The target is a tail assembly chaperone from Hungatella, possibly just one domain of it: MNYDLDEENVKVEPSVNGEEAMKKKRAPFAYWNVGGKEHKLKLTTSVICQLEDKYKCNLLNILQNSGGMPPLAIMLSITQGAMKTWEHGVKYTDVQEMFDKYCEEGGTQLSFMTDVLMPIYSVSGFFSEDQQTEMDRKLEEVKDVM

The starting design is a 72-residue minibinder: SMALVIKRIVQFLYFPPNLTEEQFERFFEAQIEDHADELREELGSEEAFEEFVRRLHKKVKALFEELKRERQ

Co-folded model of the target and the binder:
């Protein structure tokens, strides 16, 4: 199965939004910090459609069908797609090399899923604003166990 | 860190559609195991670690059940 998006003609118009260091719970973008660089991540509708057409599967169903832990190849393909929004020439092999570096820096597939992949879904329109607000509220309730 | 583990588990509960009990329990166990040594050191004893895990599981399991009912 071909997981790379190197041949994608994803054209993203330059964003007028500067890089805002939004540490709030509802950040407009996801980020991956690796190799001393911060990579901004968001899936456009065009890229979502390309991924779903390539894999013949809804992106949310990928998570459900894999028991909540998708194959690394798929996680990296989604991440490449989200990264191409700003880094238009990024290759799948570049993302694989970044993941190797991430692991050298203490990352794991589990931490990648929770810290990188899940935020990509969150900022790319897979969650309603009401769901995000309720999640934040419940998070504070659960923190009482500390 | 306790806060990081809590955040990751809560986010996971809201993330996959139609999360099954098996998927939730596997994820919970993996998160605890991945951070077990750090949590033990932070909490100061095996007994405190086990109590934290028990209390956290109870809270997030209740949240899981609540979300499952809302998805009916």
């Amino acid at each position: 199965m071909n997981y790379d998006l190197d041949e994608e003609n994803v054209k993203v118009e330059p964003s007028v939004n500067g890089e805002e260091a939004m540490k709030k719970k509802r950040a407009p973008f996801a980020y991956w910090n690796v190799g001393g660089k911060e990579h901004k991540l968001k899936l456009t509708t065009s890229v979502i459609c390309q991924l779903e057409d390539k894999y013949k599967c809804n992106l949310l169903n990928i998570l459900q069908n894999s028991g909540g832990m998708p194959p690394l190849a798929i996680m990296l393909s989604i991440t490449q797609g989200a990264m191409k929004t700003w880094e238009h020439g990024v290759k799948y092999t570049d993302v694989q090399e970044m993941f190797d570096k991430y692991c050298e820096e203490g990352g794991t597939q589990l931490s990648f899923m929770t810290d990188v992949l899940m935020p990509i879904y969150s900022v790319s329109g897979f969650f309603s604003e009401d769901q995000q607000t309720e999640m934040d509220r419940k998070l504070e309730e659960v923190k009482d166990v500390m | 860190s306790m806060a990081l583990v809590i955040k990751r588990i809560v986010q996971f509960l809201y993330f996959p559609p139609n999360l099954t009990e098996e998927q939730f329990e596997r994820f919970f166990e993996a998160q605890i195991e991945d951070h077990a040594d750090e949590l033990r050191e932070e909490l100061g004893s095996e007994e405190a670690f086990e109590e934290f895990v028990r209390r956290l599981h109870k809270k997030v399991k209740a949240l899981f059940e609540e979300l499952k009912r809302e998805r009916q």

The binder's first helix lies along a largely hydrophobic surface formed by target M113, M118, F127, M135, L139 and V142. Its second helix meets target L110 and the loop around G67, while its third covers target K138 through V145. Every structure and outcome here comes from prediction, and none has been measured.

Each design is made from the working design, the best so far, and compared with it. Substitutions always refer to the binder.

## Design 1: position 14

What does Y14→F do? The tyrosine rests against target E134 and M135.

Result: Predicted binding is about the same, so the starting design stays. Phenylalanine keeps both contacts and adds target K138, suggesting that the hydroxyl is dispensable.

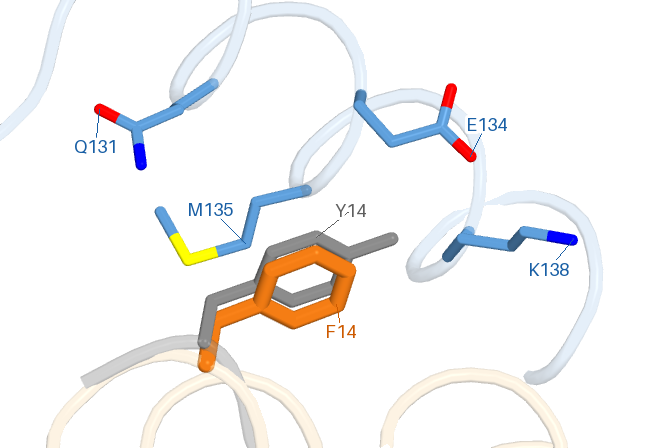
Y14→F beside target E134, M135 and K138, with the old side chain in gray, the new one in orange and target residues in blue. Dashes in these pictures mark polar contacts in a single prediction; the description keeps to bonds found in a majority of the models.

## Design 2: position 55

How does R55→I fare? The arginine lies against target V145 and hydrogen-bonds to its backbone.

Result: The calculation has no real preference, and the substitution is set aside. Isoleucine meets target M146 instead, as do binder F52 and L56, while binder M2 and A3 leave it. The new packing may offset the losses.

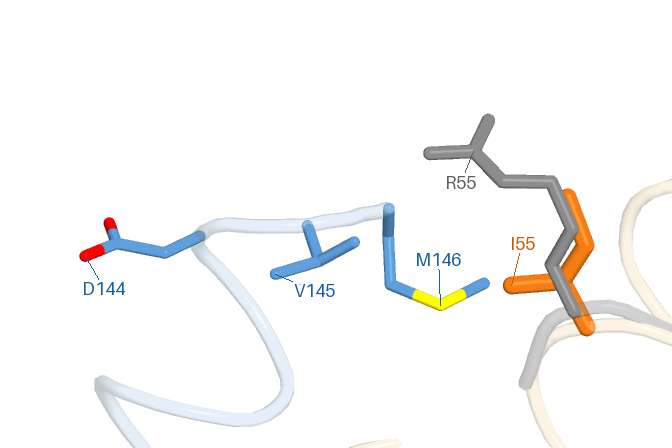
R55→I near target D144, V145 and M146.

## Design 3: positions 3 and 23

What about A3→Q with Q23→I? The alanine touches target M146, and the glutamine target G67.

Result: The pair is disfavored by the calculation. Q3 moves to target K143 and I23 to target M69. Binder F15 also loses target L63 and Y121, a possible cost that cannot be assigned to either substitution.

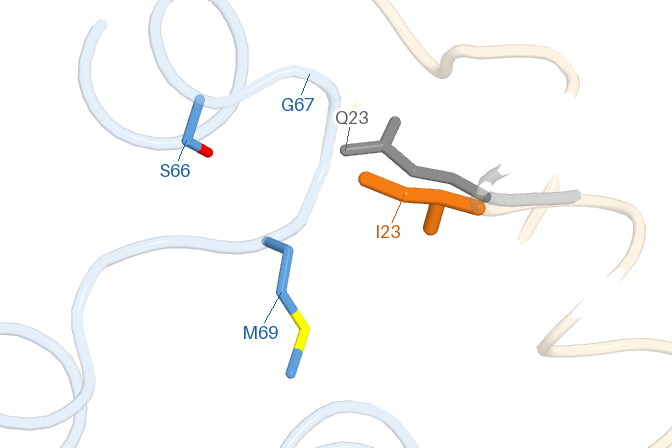
Q23→I near target S66, G67 and M69, with the old binder laid onto the new pose.

## Design 4: positions 12 and 14

What happens when F12→M joins Y14→F? F12 sits against target G68, M113 and M118, and Y14 against target E134 and M135.

Result: Predicted binding hardly changes, and neither is kept. M12 holds the same partners, and F14 again adds target K138. A flexible hydrophobic chain can apparently replace the ring at position 12.

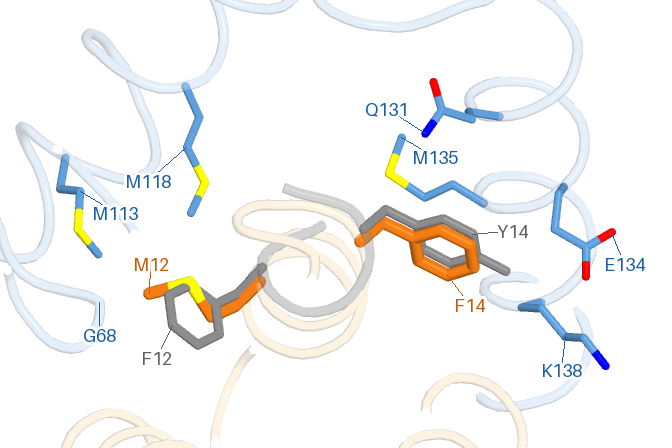
F12→M and Y14→F among target G68, M113, M118, E134, M135 and K138.

## Design 5: position 6

What is the effect of I6→R? The isoleucine nestles among target V142, K143 and M146.

Result: Predicted binding is far weaker. Arginine reaches the same residues, but puts a positive charge among hydrophobic side chains and beside a lysine, which probably explains the penalty.

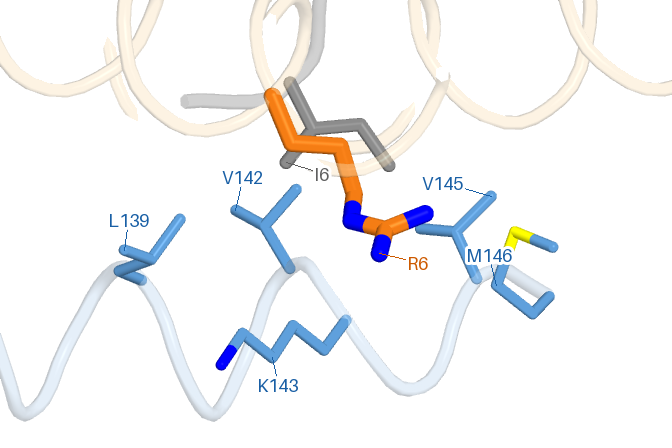
I6→R among target L139, V142, K143 and M146.

## Design 6: positions 7, 14 and 18

How do K7→Q, Y14→H and N18→S combine? The old residues touch target L139, target E134 and M135, and target Q64, respectively.

Result: The calculation rates this about level, so the working design stands. Q7 retains target L139, H14 lies on target M135 and K138, and S18 only grazes target Q64. These positions seem to allow some variety.

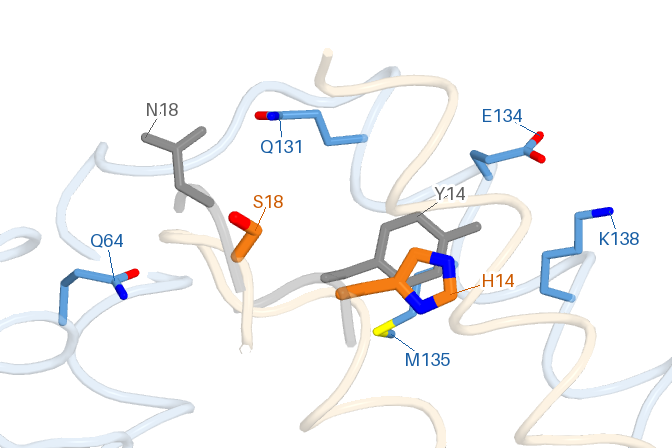
Y14→H and N18→S near target Q64, M135 and K138.

## Design 7: positions 11, 15 and 34

What comes of Q11→M, F15→M and D34→E? Q11 touches target M135, F15 lies among target L63, M118, Y121 and F127, and D34 meets target L110.

Result: Predicted binding is stronger, and all three enter the working design. M11 bridges target M118 and M135, M15 keeps every partner but Y121, and the longer E34 hydrogen-bonds to target T108. Both the hydrophobic bridge and the new bond could help, though their shares are unknown.

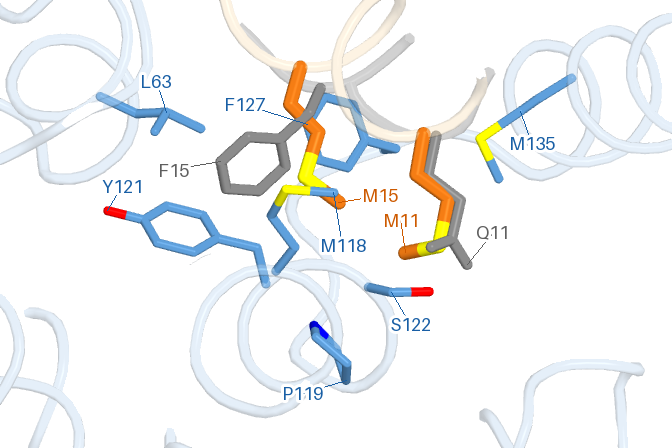
Q11→M and F15→M among target L63, M118, Y121, F127 and M135.

## Design 8: position 56

What does L56→Y do? This third-helix leucine rests on target V145.

Result: It is strongly disfavored by the calculation. Tyrosine contacts target V142 instead, and binder F52 and R55 also lose their packing against target V145. The larger ring probably disrupts a close fit.

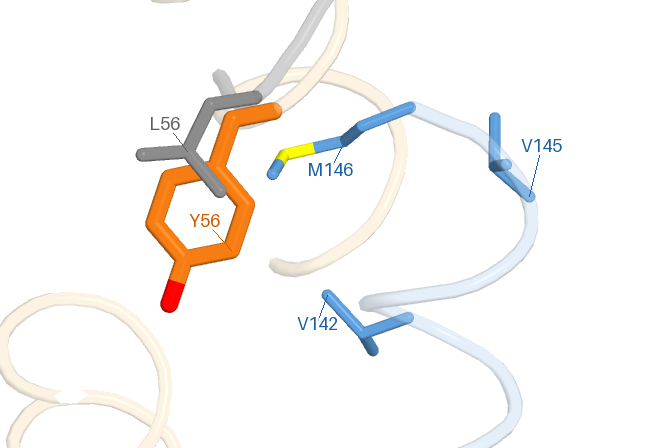
L56→Y near target V142, V145 and M146.

## Design 9: positions 14 and 66

How do Y14→V and E66→D fare? Y14 now lies on target M135 and K138. E66 forms a salt bridge with that lysine but sits near the like-charged target E134.

Result: Predicted binding weakens. V14 touches only target M135, and D66 has no lasting contact. Both shorter side chains lose target K138, the likely cost.

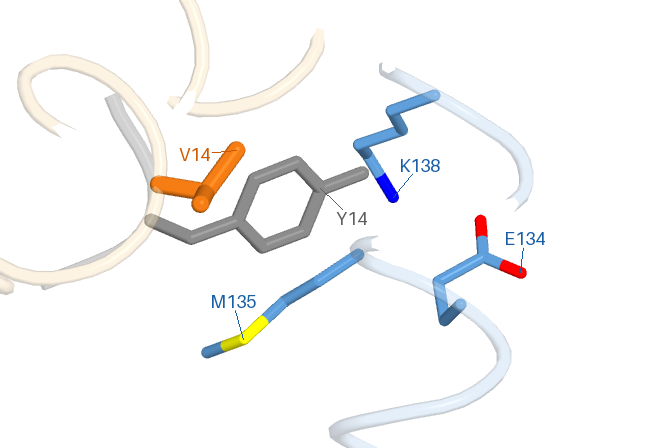
Y14→V beside target E134, M135 and K138.

## Design 10: positions 11, 34 and 55

What about M11→L, E34→N and R55→I? M11 spans target M118 and M135, while E34 and R55 hydrogen-bond to target T108 and the target V145 backbone.

Result: The calculation disfavors the set. L11 keeps only target M118, N34 touches target L110, and I55 shifts to target M146. Since R55→I alone was neutral earlier, suspicion falls on the lost bridge or the lost T108 bond.

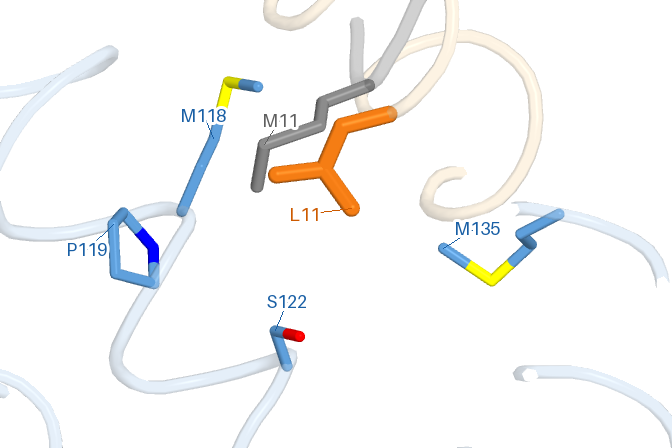
M11→L near target M118, P119 and M135.

## Design 11: positions 23 and 70

What follows from Q23→F with E70→Y? Q23 touches target G67, and E70 sits near the like-charged target E134.

Result: Predicted binding is weaker. F23 spreads over target G67, G68 and M69, while Y70 finds no stable partner. The contacts do not explain the decline, though this is the second disfavored design with a hydrophobic residue at 23.

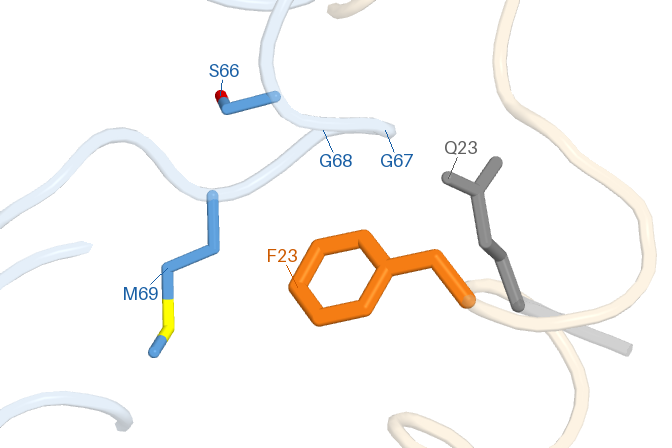
Q23→F beside target G67, G68 and M69.

## Design 12: positions 11, 12 and 31

How do M11→A, F12→M and Q31→H combine? M11 bridges target M118 and M135, F12 meets target G68 and M113, and Q31 brushes target L110 and T114.

Result: The trio is disfavored by the calculation. H31 settles on target L110, but A11 scarcely reaches its partners and M12 has no consistent contact. F12→M was tolerated earlier, so the shortened position 11 is a plausible cause.

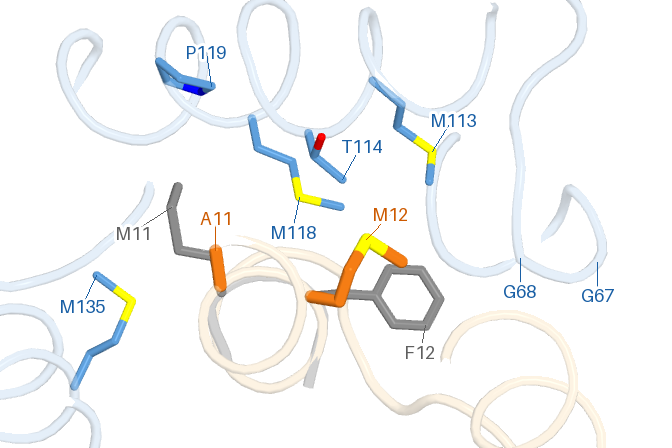
M11→A and F12→M near target G68, M113, M118 and M135.

## Design 13: position 16

What does P16→M do? The proline, in the loop after the first helix, touches target G68.

Result: This substitution is favored by the calculation and joins the working design. Methionine reaches target L63, while binder M15 gains target S122 and binder N18 hydrogen-bonds to target N65. A longer hydrophobic side chain and a freer backbone may help the loop settle.

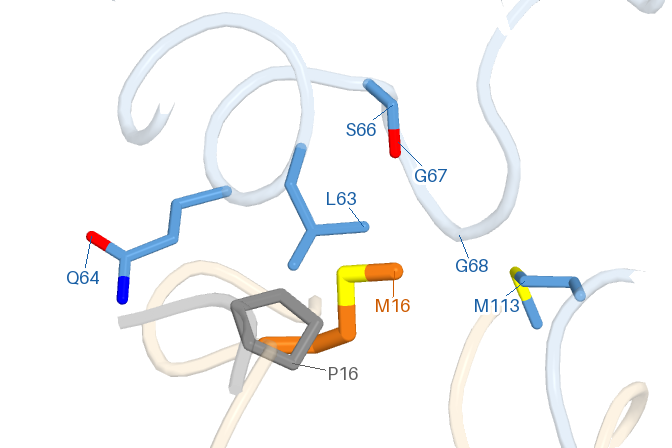
P16→M near target L63, Q64 and G68.

## Design 14: positions 11, 15 and 17

What comes of M11→L, M15→F and P17→V? M11 touches target M118, P119 and M135. M15 contacts target M118, S122 and F127, with a backbone hydrogen bond to target Q64, which P17 also touches.

Result: Predicted binding drops. F15 lies among target L63, M118, Y121 and F127, and V17 makes a backbone bond to target Q64. L11 only skims target M118 and M135, again hinting that leucine lacks the reach.

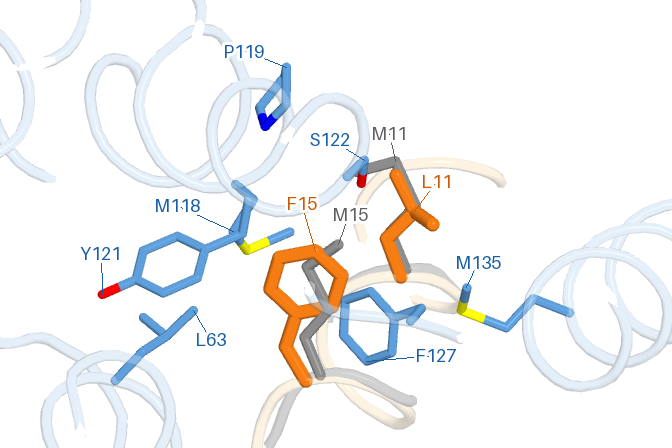
M11→L and M15→F among target L63, M118, Y121, F127 and M135.

## Design 15: positions 14 and 35

How does Y14→F fare alongside H35→S? Y14 rests on target E134, M135 and K138, and H35 has no regular target contact.

Result: Predicted binding is stronger, and both are carried forward. F14 keeps the same partners and S35 stays off the target, while binder F27 regains target M113 and binder E34 packs against target T108. Y14→F was neutral earlier, so the gain may reflect H35→S adjusting the second helix, or the changed background.

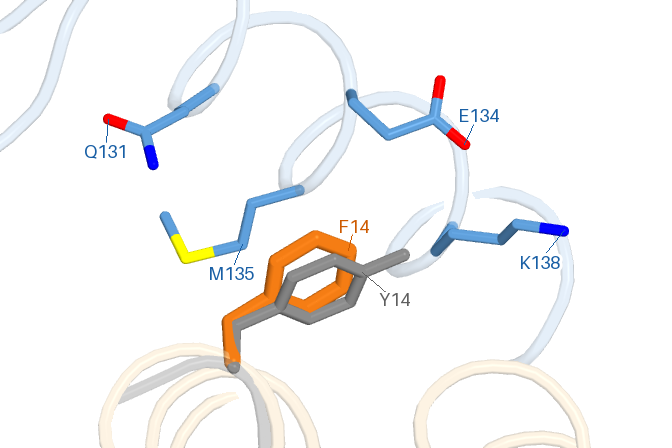
Y14→F beside target E134, M135 and K138.

## Design 16: positions 19, 52 and 63

What about L19→F, F52→L and L63→M? L19 grazes target G67 and G68, F52 sits on target V145, and binder L63 meets target K138.

Result: The calculation disfavors the combination. F19 lies more fully on the glycines, M63 adds target V142, and L52 switches to target M146. Binder M2 and A3 lose that methionine and binder K7 loses target L139, perhaps outweighing the gains.

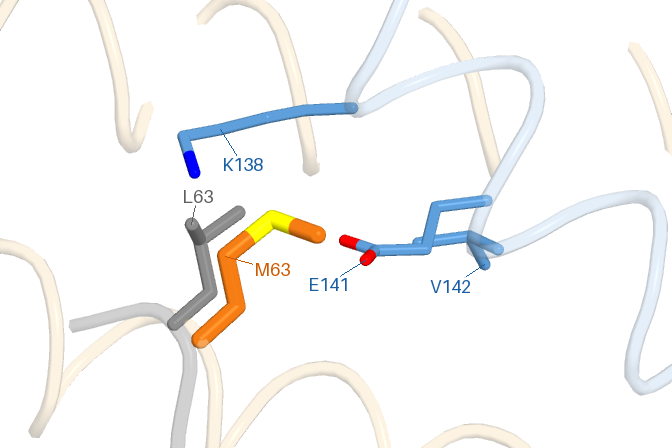
Binder L63→M near target K138, E141 and V142.

## Design 17: positions 6 and 12

What happens with I6→Y and F12→S? I6 touches target V142, K143 and M146, and F12 target G68, M113 and M118.

Result: Predicted binding is essentially unchanged, and neither is adopted. Y6 contacts target L139, E141, V142 and V145 and hydrogen-bonds to the target K138 backbone, while S12 keeps only target M118. A gain may be cancelling a loss, and position 6 appears to accept a large uncharged residue.

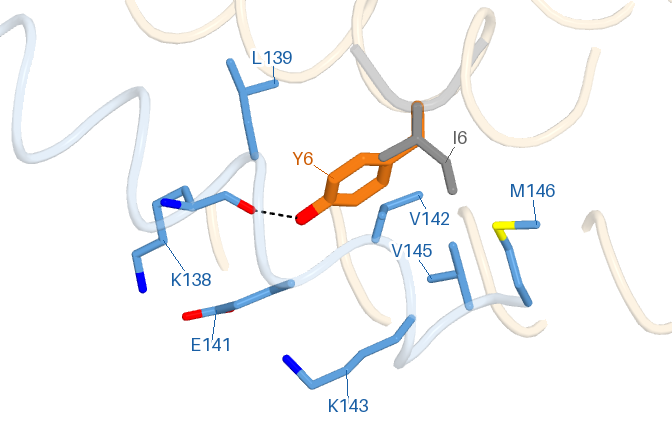
I6→Y among target K138, L139, E141, V142 and V145.

## Design 18: positions 3, 12 and 52

How do A3→L, F12→D and F52→W combine? A3 touches target M146, F12 covers target G68, M113 and M118, and F52 rests on target V145.

Result: Predicted binding is weaker. L3 adds target K143, W52 hydrogen-bonds to the target V145 backbone, and D12 trades its packing for a hydrogen bond to target T114. A charge on this hydrophobic patch may be costly, although either bulkier residue could also contribute.

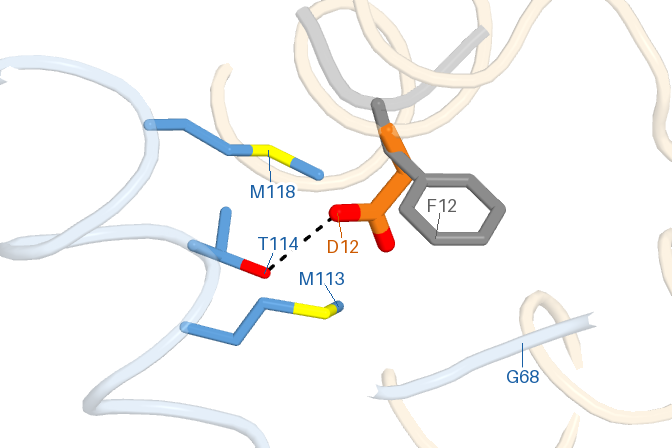
F12→D near target G68, M113, T114 and M118.

## Design 19: positions 11 and 50

What do M11→R and E50→R do? M11 bridges target M118 and M135, and E50 makes no lasting target contact.

Result: The calculation finds little difference, so the working design stands. R50 stays clear of the target, while R11 lies along target P119 and M135 and hydrogen-bonds to the target T114 backbone. Its long chain may stand in for methionine's.

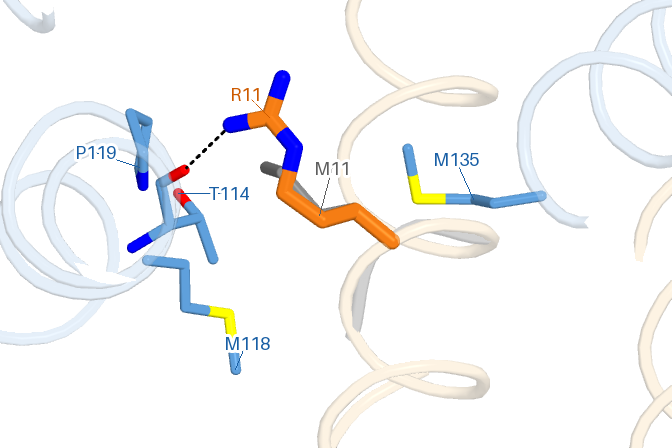
M11→R among target T114, M118, P119 and M135.

## The overall best

Design 15 is the best, carrying Q11→M, Y14→F, F15→M, P16→M, D34→E and H35→S. It has a confidently modelled interface and far stronger predicted binding than the start.

Its sequence is: SMALVIKRIVMFLFMMPNLTEEQFERFFEAQIEESADELREELGSEEAFEEFVRRLHKKVKALFEELKRERQ

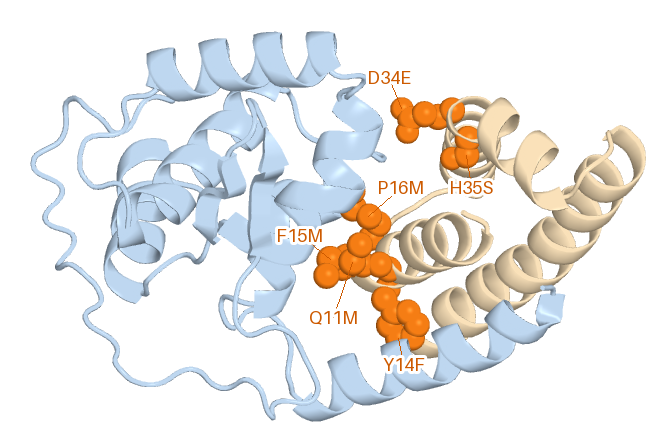
The final complex, with the target in pale blue, the binder in pale orange and side chains that differ from the start as orange spheres.

## What this target wants

The predictions favor a largely hydrophobic first helix, with an uncharged residue at binder position 6 against target V142 and M146, a long side chain at 11 reaching target M135, and a ring at 14 beside target K138. Methionine suits position 15, near target M118 and F127, while methionine at 16, reaching target L63, is the only gain traced to a single substitution. Position 12 is more forgiving, though the design with aspartate there was disfavored.

Around this core, the calculation favors designs that keep Q23 by target G67, E34 bonded to target T108, F52 and L56 on target V145, and E66 paired with target K138. Much of that evidence comes from combined substitutions and is less certain. The clearest things to avoid are arginine at 6 and tyrosine at 56, each of which sharply weakens predicted binding on its own.